# Minibinder variants against a Devosia response regulatory domain

The target is a response regulatory domain-containing protein from an unclassified Devosia.

Target sequence: MTTLAGKHILVLEDEYLLAMEVVDALEELGAVVVGPAHRIDVALGLLDGSRMDAALLDVNIGGLPSTPVAKRLQDLGIPIVYATGYGVQADVAPGSAIIDKPYTLEQMSAALFTAINGR

Starting binder: SRKKIEDIIALQKKLPILFKELEEAIDHYLNEDRSEASLEKVERVIRKIQRAINMIEELLEMLQ

In silico complex, binder last:
Amino acid sequence: MTTLAGKHILVLEDEYLLAMEVVDALEELGAVVVGPAHRIDVALGLLDGSRMDAALLDVNIGGLPSTPVAKRLQDLGIPIVYATGYGVQADVAPGSAIIDKPYTLEQMSAALFTAINGR
Amino acid sequence: SRKKIEDIIALQKKLPILFKELEEAIDHYLNEDRSEASLEKVERVIRKIQRAINMIEELLEMLQ
Repeated sequence: MTTLAGKHILVLEDEYLLAMEVVDALEELGAVVVGPAHRIDVALGLLDGSRMDAALLDVNIGGLPSTPVAKRLQDLGIPIVYATGYGVQADVAPGSAIIDKPYTLEQMSAALFTAINGR
Repeated sequence: SRKKIEDIIALQKKLPILFKELEEAIDHYLNEDRSEASLEKVERVIRKIQRAINMIEELLEMLQ
């Protein structure tokens, strides 16, 4: 069983219902969710005040690329799992995981576990 | 926008389901299993309710 117990995970997702489902699943696995944030400016503010073990970033937030958040996470050395929409390709940080929407909660949790633990 | 309104309505419709879940979690903790795990379940359901309400508030502010 994949565990994220005690891991601090930022969630940036503009779809409110999906964000709620993601947070609920991560908490079931023992994670501490930072956010969820539905806007880029909110996510940036959370990075100033919180420790982070990983982030789950939608590539596109309200029609805008999540790149400013991704750059801050890269600068902090925090691993990123990107969620991409159907038919959307984006430049992502080297070594980052990518999962395609729609994704299962199992795919999401496995990607985050791998990103946090390496390899 | 219409998407924000749809999200508010969908979140509002989740609230009765979450309160039913809370009732069941409280009943389980009080009447079946007084463990830390059962208490954590109650606390998680409370957080789900708080998040749903907070999301509705945020969406309402964005409509103004």

All structures and binding outcomes here are predictions from modelled complexes, not measurements.

## 1. R51N

R51, on the binder's second helix, lies against target V23 and forms salt bridges with target D24 and E27. Put simply, R51N is predicted to make the binder stick less tightly, so the starting design remains the running best.

N51 only grazes those residues, and binder A10 and A52 lose contact with target L17 and M20, respectively. A short polar amide probably replaces neither arginine's charge pairing nor its packing.

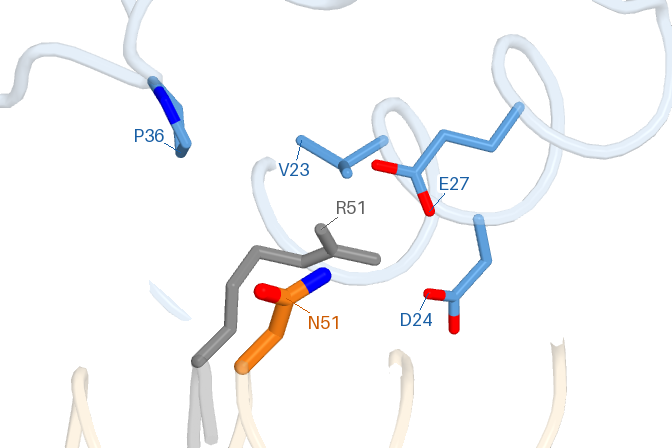
R51N near target V23, D24, E27 and P36, with the old side chain gray, the new one orange and target residues blue. Dashes in these pictures mark polar contacts in a single prediction; the text follows the consensus of the predictions, so the two can differ.

## 2. D7T and E58D

Binder D7, on the first helix, just brushes target Y16, while E58, on the second, hydrogen-bonds to it. With D7T and E58D, the binder's predicted hold tightens. This variant becomes the running best.

T7 rests against target L17, and D58 keeps the hydrogen bond while also packing against Y16. Threonine's methyl group may suit leucine better than a carboxylate does, and the shorter acid may sit more snugly by the tyrosine. Either substitution, or both, could account for the gain.

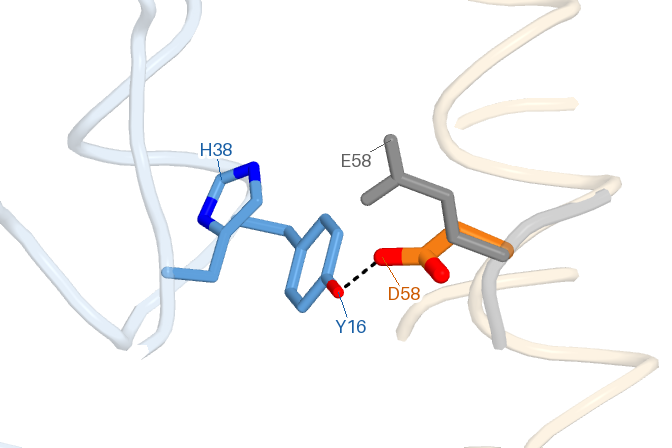
E58D with target Y16 and H38.

## 3. A10D and L59Q

Binder A10, on the first helix, touches target L17, and L59, on the second, touches target Y16. Carrying A10D and L59Q, the binder is predicted to bind far less readily, and both are dropped.

No reliable bound arrangement emerges. Each substitution puts a polar group at a hydrophobic contact, where shedding water is likely to be costly, but their effects cannot be separated.

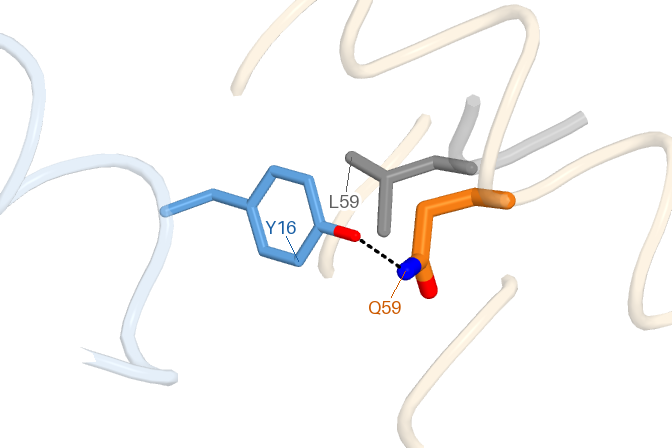
L59Q beside target Y16.

## 4. M55A

M55, on the binder's second helix, lies across target Y16 and M20. The computed verdict on M55A is roughly neutral for binding, and the running best keeps methionine.

A55 still touches Y16 but no longer reaches M20. Binder K14 and A52 also lose M20, while binder L11 picks it up. This repacking may offset the missing bulk.

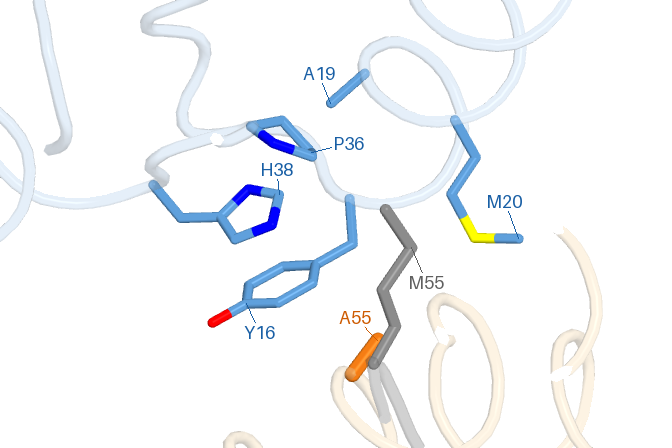
M55A among target Y16, A19, M20, P36 and H38.

## 5. K3E and L59A

Binder K3, early in the first helix, has only marginal contact with target E15 in the running best, and L59 packs against target Y16. In short, K3E with L59A is predicted to make the binder stick much less tightly. Neither is kept.

The model cannot place this variant with confidence. E3 could repel E15, and alanine may leave Y16 poorly covered. Both variants that replace L59 have fared badly, though each carries another substitution.

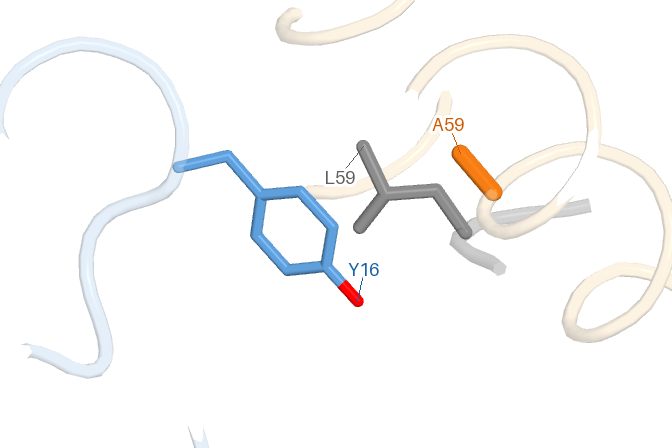
L59A beside target Y16.

## 6. R51I

Binder R51 still contacts target V23 and pairs with target D24 and E27. With R51I, the modelled hold on the target tightens, making this the new running best.

I51 nestles against target V23 and P36. Binder L11 gains target M20, binder K14 forms a salt bridge with D24, and binder R44 hydrogen-bonds to the backbone of E27. Asparagine and isoleucine both remove the charge, yet only isoleucine helps. The likely lesson is that this site rewards hydrophobic packing, while other binder residues can serve the nearby acids.

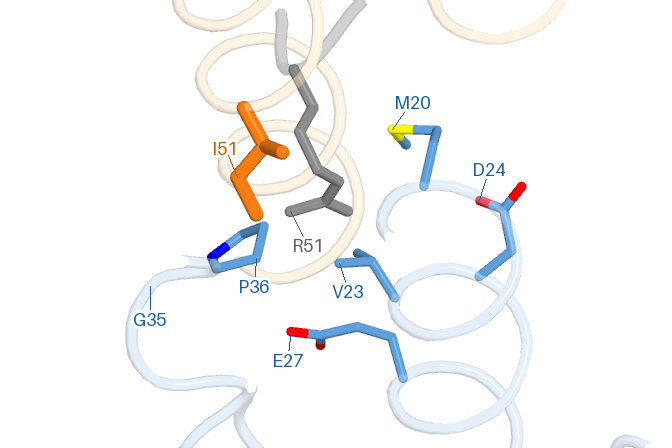
R51I with target M20, V23, D24, E27, G35 and P36.

## 7. K48Q

K48, on the binder's second helix, lies along target D24 and E27 and forms a salt bridge with D24. Given K48Q, the binder is expected to bind far less readily, so lysine stays.

Q48 touches D24 but cannot pair charges with it. The bridge from binder K14 to D24 also disappears, as does the contact between binder L11 and target M20. Binder T7 shifts from target L17 to Y16, and binder R44 and R47 gain packing on target E28 and E27, respectively. These gains apparently cannot replace a positive charge facing the acidic patch.

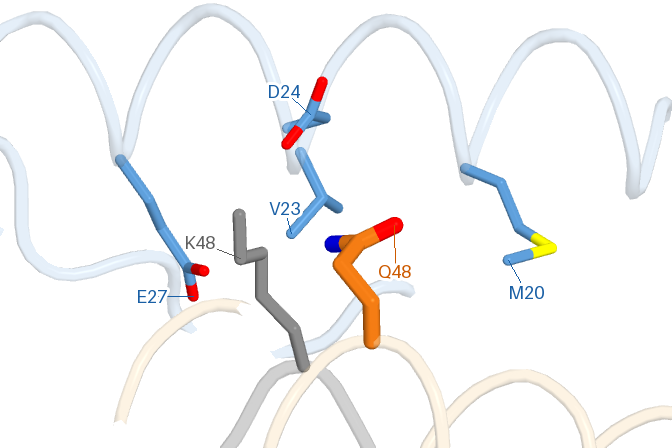
K48Q with target M20, V23, D24 and E27.

## 8. K14T and R44E

Binder K14, on the first helix, packs against target M20 and pairs with D24. R44, on the second, lies against target E27 and hydrogen-bonds to its backbone. The predicted verdict on K14T with R44E is strongly destabilizing for binding, and the running best stands.

No dependable complex is found. Threonine lacks lysine's reach and charge, and E44 would face another acid. Both are plausible causes, and this variant isolates neither.

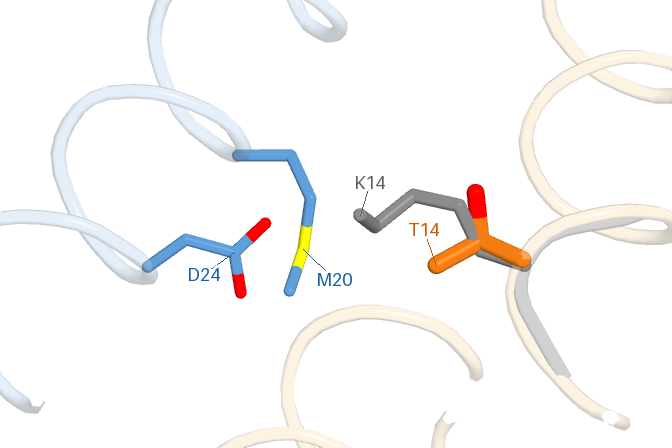
K14T near target M20 and D24, with the variant laid onto the earlier design's pose.

## 9. D58S

In the running best, binder D58 packs against target Y16. Put simply, D58S is predicted to make the binder stick far less tightly, and aspartate is retained.

The binder's position on the target becomes uncertain. Serine may be too short to engage Y16 as aspartate and glutamate can, although that contact alone hardly explains so large a drop.

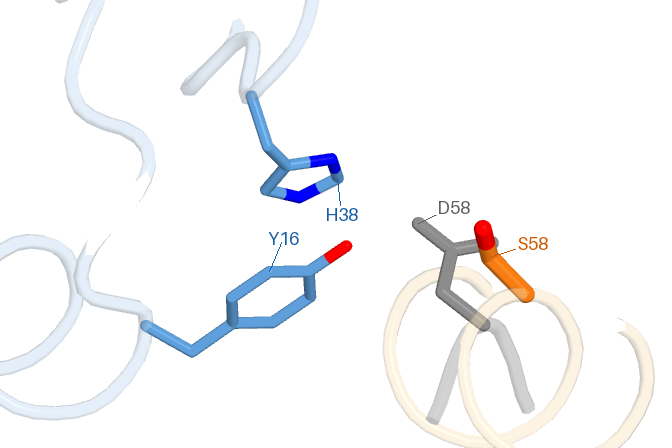
D58S with target Y16 and H38.

## 10. L18I

Binder L18, on the first helix, has no consistent contact with the target. With L18I, the computed hold tightens, and this variant takes over as the running best.

I18 only skims target M20, and the larger changes surround target E27. Binder K41 and R44 gain salt bridges to it, binder R47 loses one, and binder E21 brings a like charge close by. The effect is probably indirect, perhaps because isoleucine's branching adjusts how the binder's helices sit together.

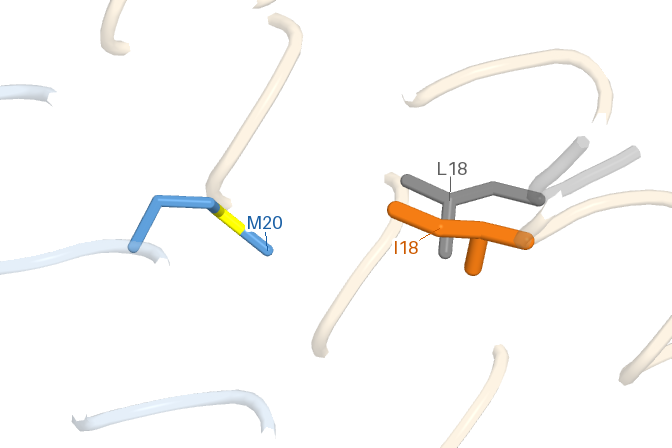
L18I near target M20.

## 11. M55V

Binder M55 now contacts target Y16, A19 and M20. Bearing M55V, the binder is predicted to bind much less readily, and the substitution is discarded.

The model offers no trustworthy binding geometry. Lost bulk is an incomplete explanation, since the smaller alanine is tolerated in variant 4, albeit on an earlier design. Valine branches next to the backbone, which may crowd this site and is less favorable in a helix.

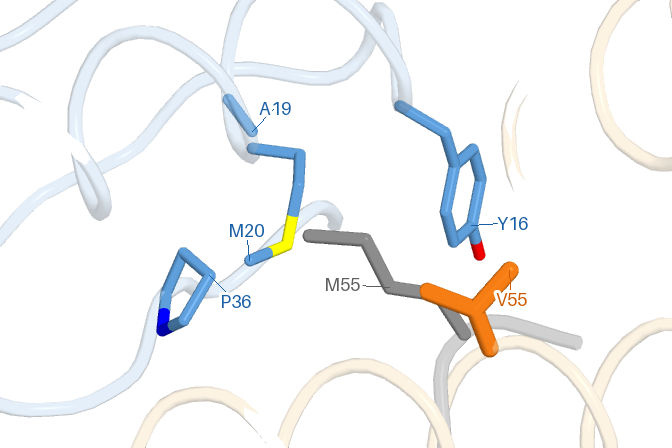
M55V superimposed on the earlier design's pose, with target Y16, A19, M20 and P36.

## 12. M62Q

M62, near the end of the binder's second helix, rests against target Y16. The modelled verdict on M62Q is about neutral for binding, so the running best is unchanged.

Q62 hydrogen-bonds to Y16. Tyrosine offers both a ring and a hydroxyl, and here a polar contact seems to be a fair trade for a nonpolar one.

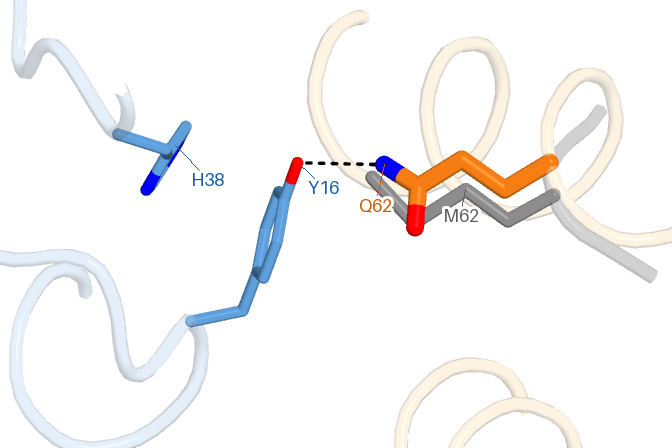
M62Q with target Y16 and H38.

## 13. K14W

In the running best, binder K14 lies against target M20. In short, K14W is expected to make the binder stick much less tightly, and it is not carried forward.

No well-defined complex results. Tryptophan's rigid rings may not fit where lysine's slender chain does. Like threonine in variant 8, it also removes a positive charge near target D24.

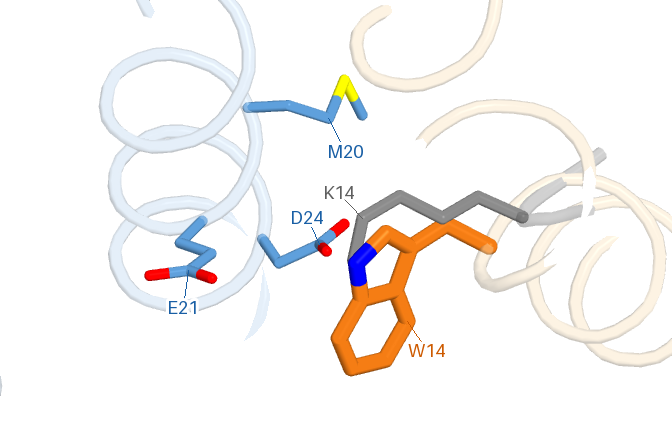
K14W overlaid on the earlier design's pose, with target M20, E21 and D24.

## 14. M55L

The position under test is again binder M55, which spans target Y16, A19 and M20. With M55L, the predicted hold loosens sharply, and methionine stays.

This variant has no convincing placement on the target. Leucine is hydrophobic, close to methionine in size and comfortable in helices, so shape is the likelier problem. Taken with alanine and valine, the result suggests a site that accepts a small or flexible side chain but not a branched one.

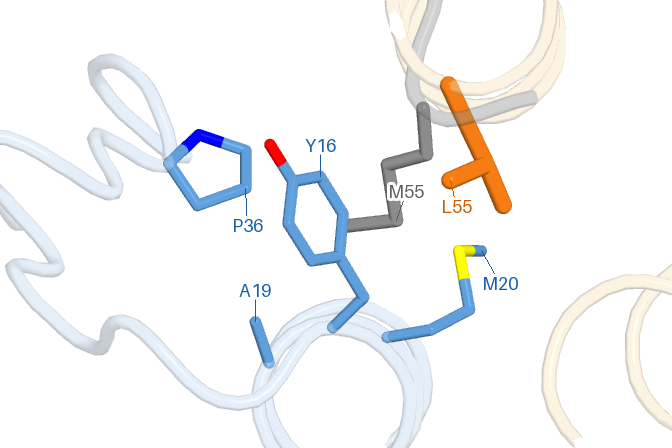
M55L set onto the earlier design's pose, with target Y16, A19, M20 and P36.

## 15. R44Q

Binder R44 packs against target E27 and G30, and forms both a salt bridge with E27 and a hydrogen bond to its backbone. With R44Q in place, the binder is predicted to bind far less readily, so arginine is kept.

Q44 preserves the hydrogen bond and packing at E27 but loses the salt bridge and G30. Binder K41 also loses its bridge to E27, and binder R47 its hydrogen bond to the backbone of target G35. Binder K48 gains target M20 and binder E21 moves clear of E27, evidently without compensating. Positive charge at position 44 probably matters, consistent with variant 8.

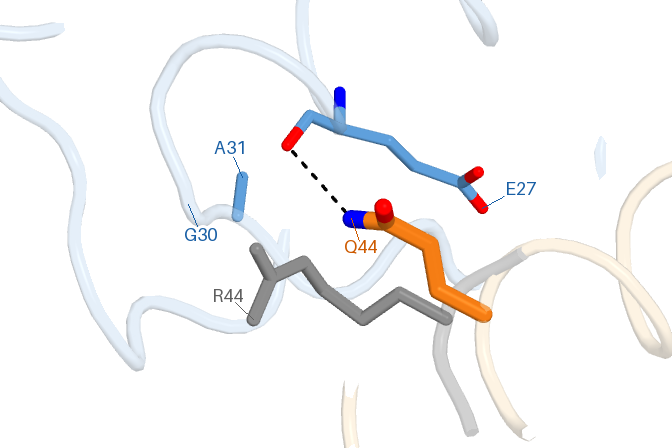
R44Q with target E27, G30 and A31.

## 16. L11V and L59Y

Binder L11, on the first helix, contacts target L17 and M20, and L59 contacts target Y16. The computed verdict on L11V with L59Y is heavily destabilizing for binding, and neither is adopted.

The bound arrangement is again unresolved. Valine may fall short of its partners, and tyrosine may be too large beside Y16, but the cause cannot be assigned to either.

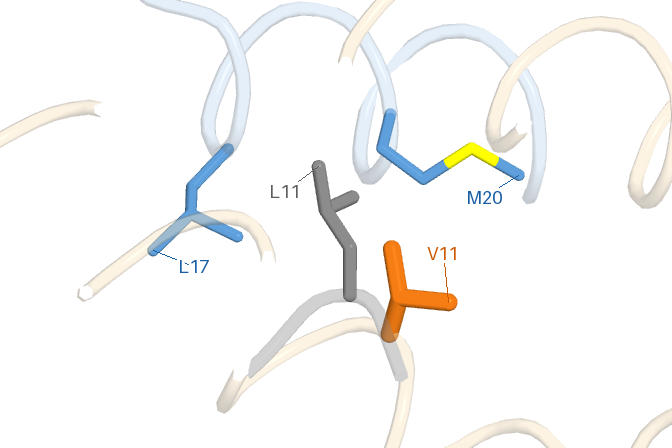
L11V placed on the earlier design's pose, with target L17 and M20.

## The overall best design

Variant 10 is the overall best, carrying D7T, L18I, R51I and E58D. Its interface is modelled with confidence, and its predicted binding is far better than that of the starting design.

Final binder: SRKKIETIIALQKKLPIIFKELEEAIDHYLNEDRSEASLEKVERVIRKIQIAINMIEDLLEMLQ

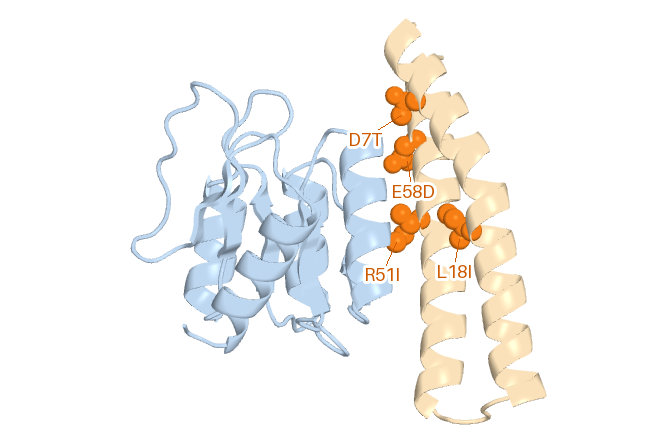
The whole final complex, with the target pale blue, the binder pale orange and side chains that differ from the start as orange spheres.

## What this target wants from a binder

The predictions favor close-fitting nonpolar cover for target Y16, L17, A19, M20, V23 and P36. Binder I51 suits V23 and P36, while T7, A10 and L11 cover L17. Target M20 is met by binder L11, A52, M55 and the long chain of K14. Around target Y16, the predictions favor D58 and L59, with methionine or glutamine at 62. Support for T7, A10, L11 and L59 is less direct, since they change only in paired substitutions.

For the acidic patch at target D24 and E27, the predictions favor long, positive side chains, especially binder R44 and K48, with K41 and R47 adding contacts. Isoleucine at binder position 18 appears to help from the margin.

The choices to avoid, by these predictions, are glutamine at binder positions 44 and 48, asparagine at 51, valine or leucine at 55, serine at 58 and tryptophan at 14.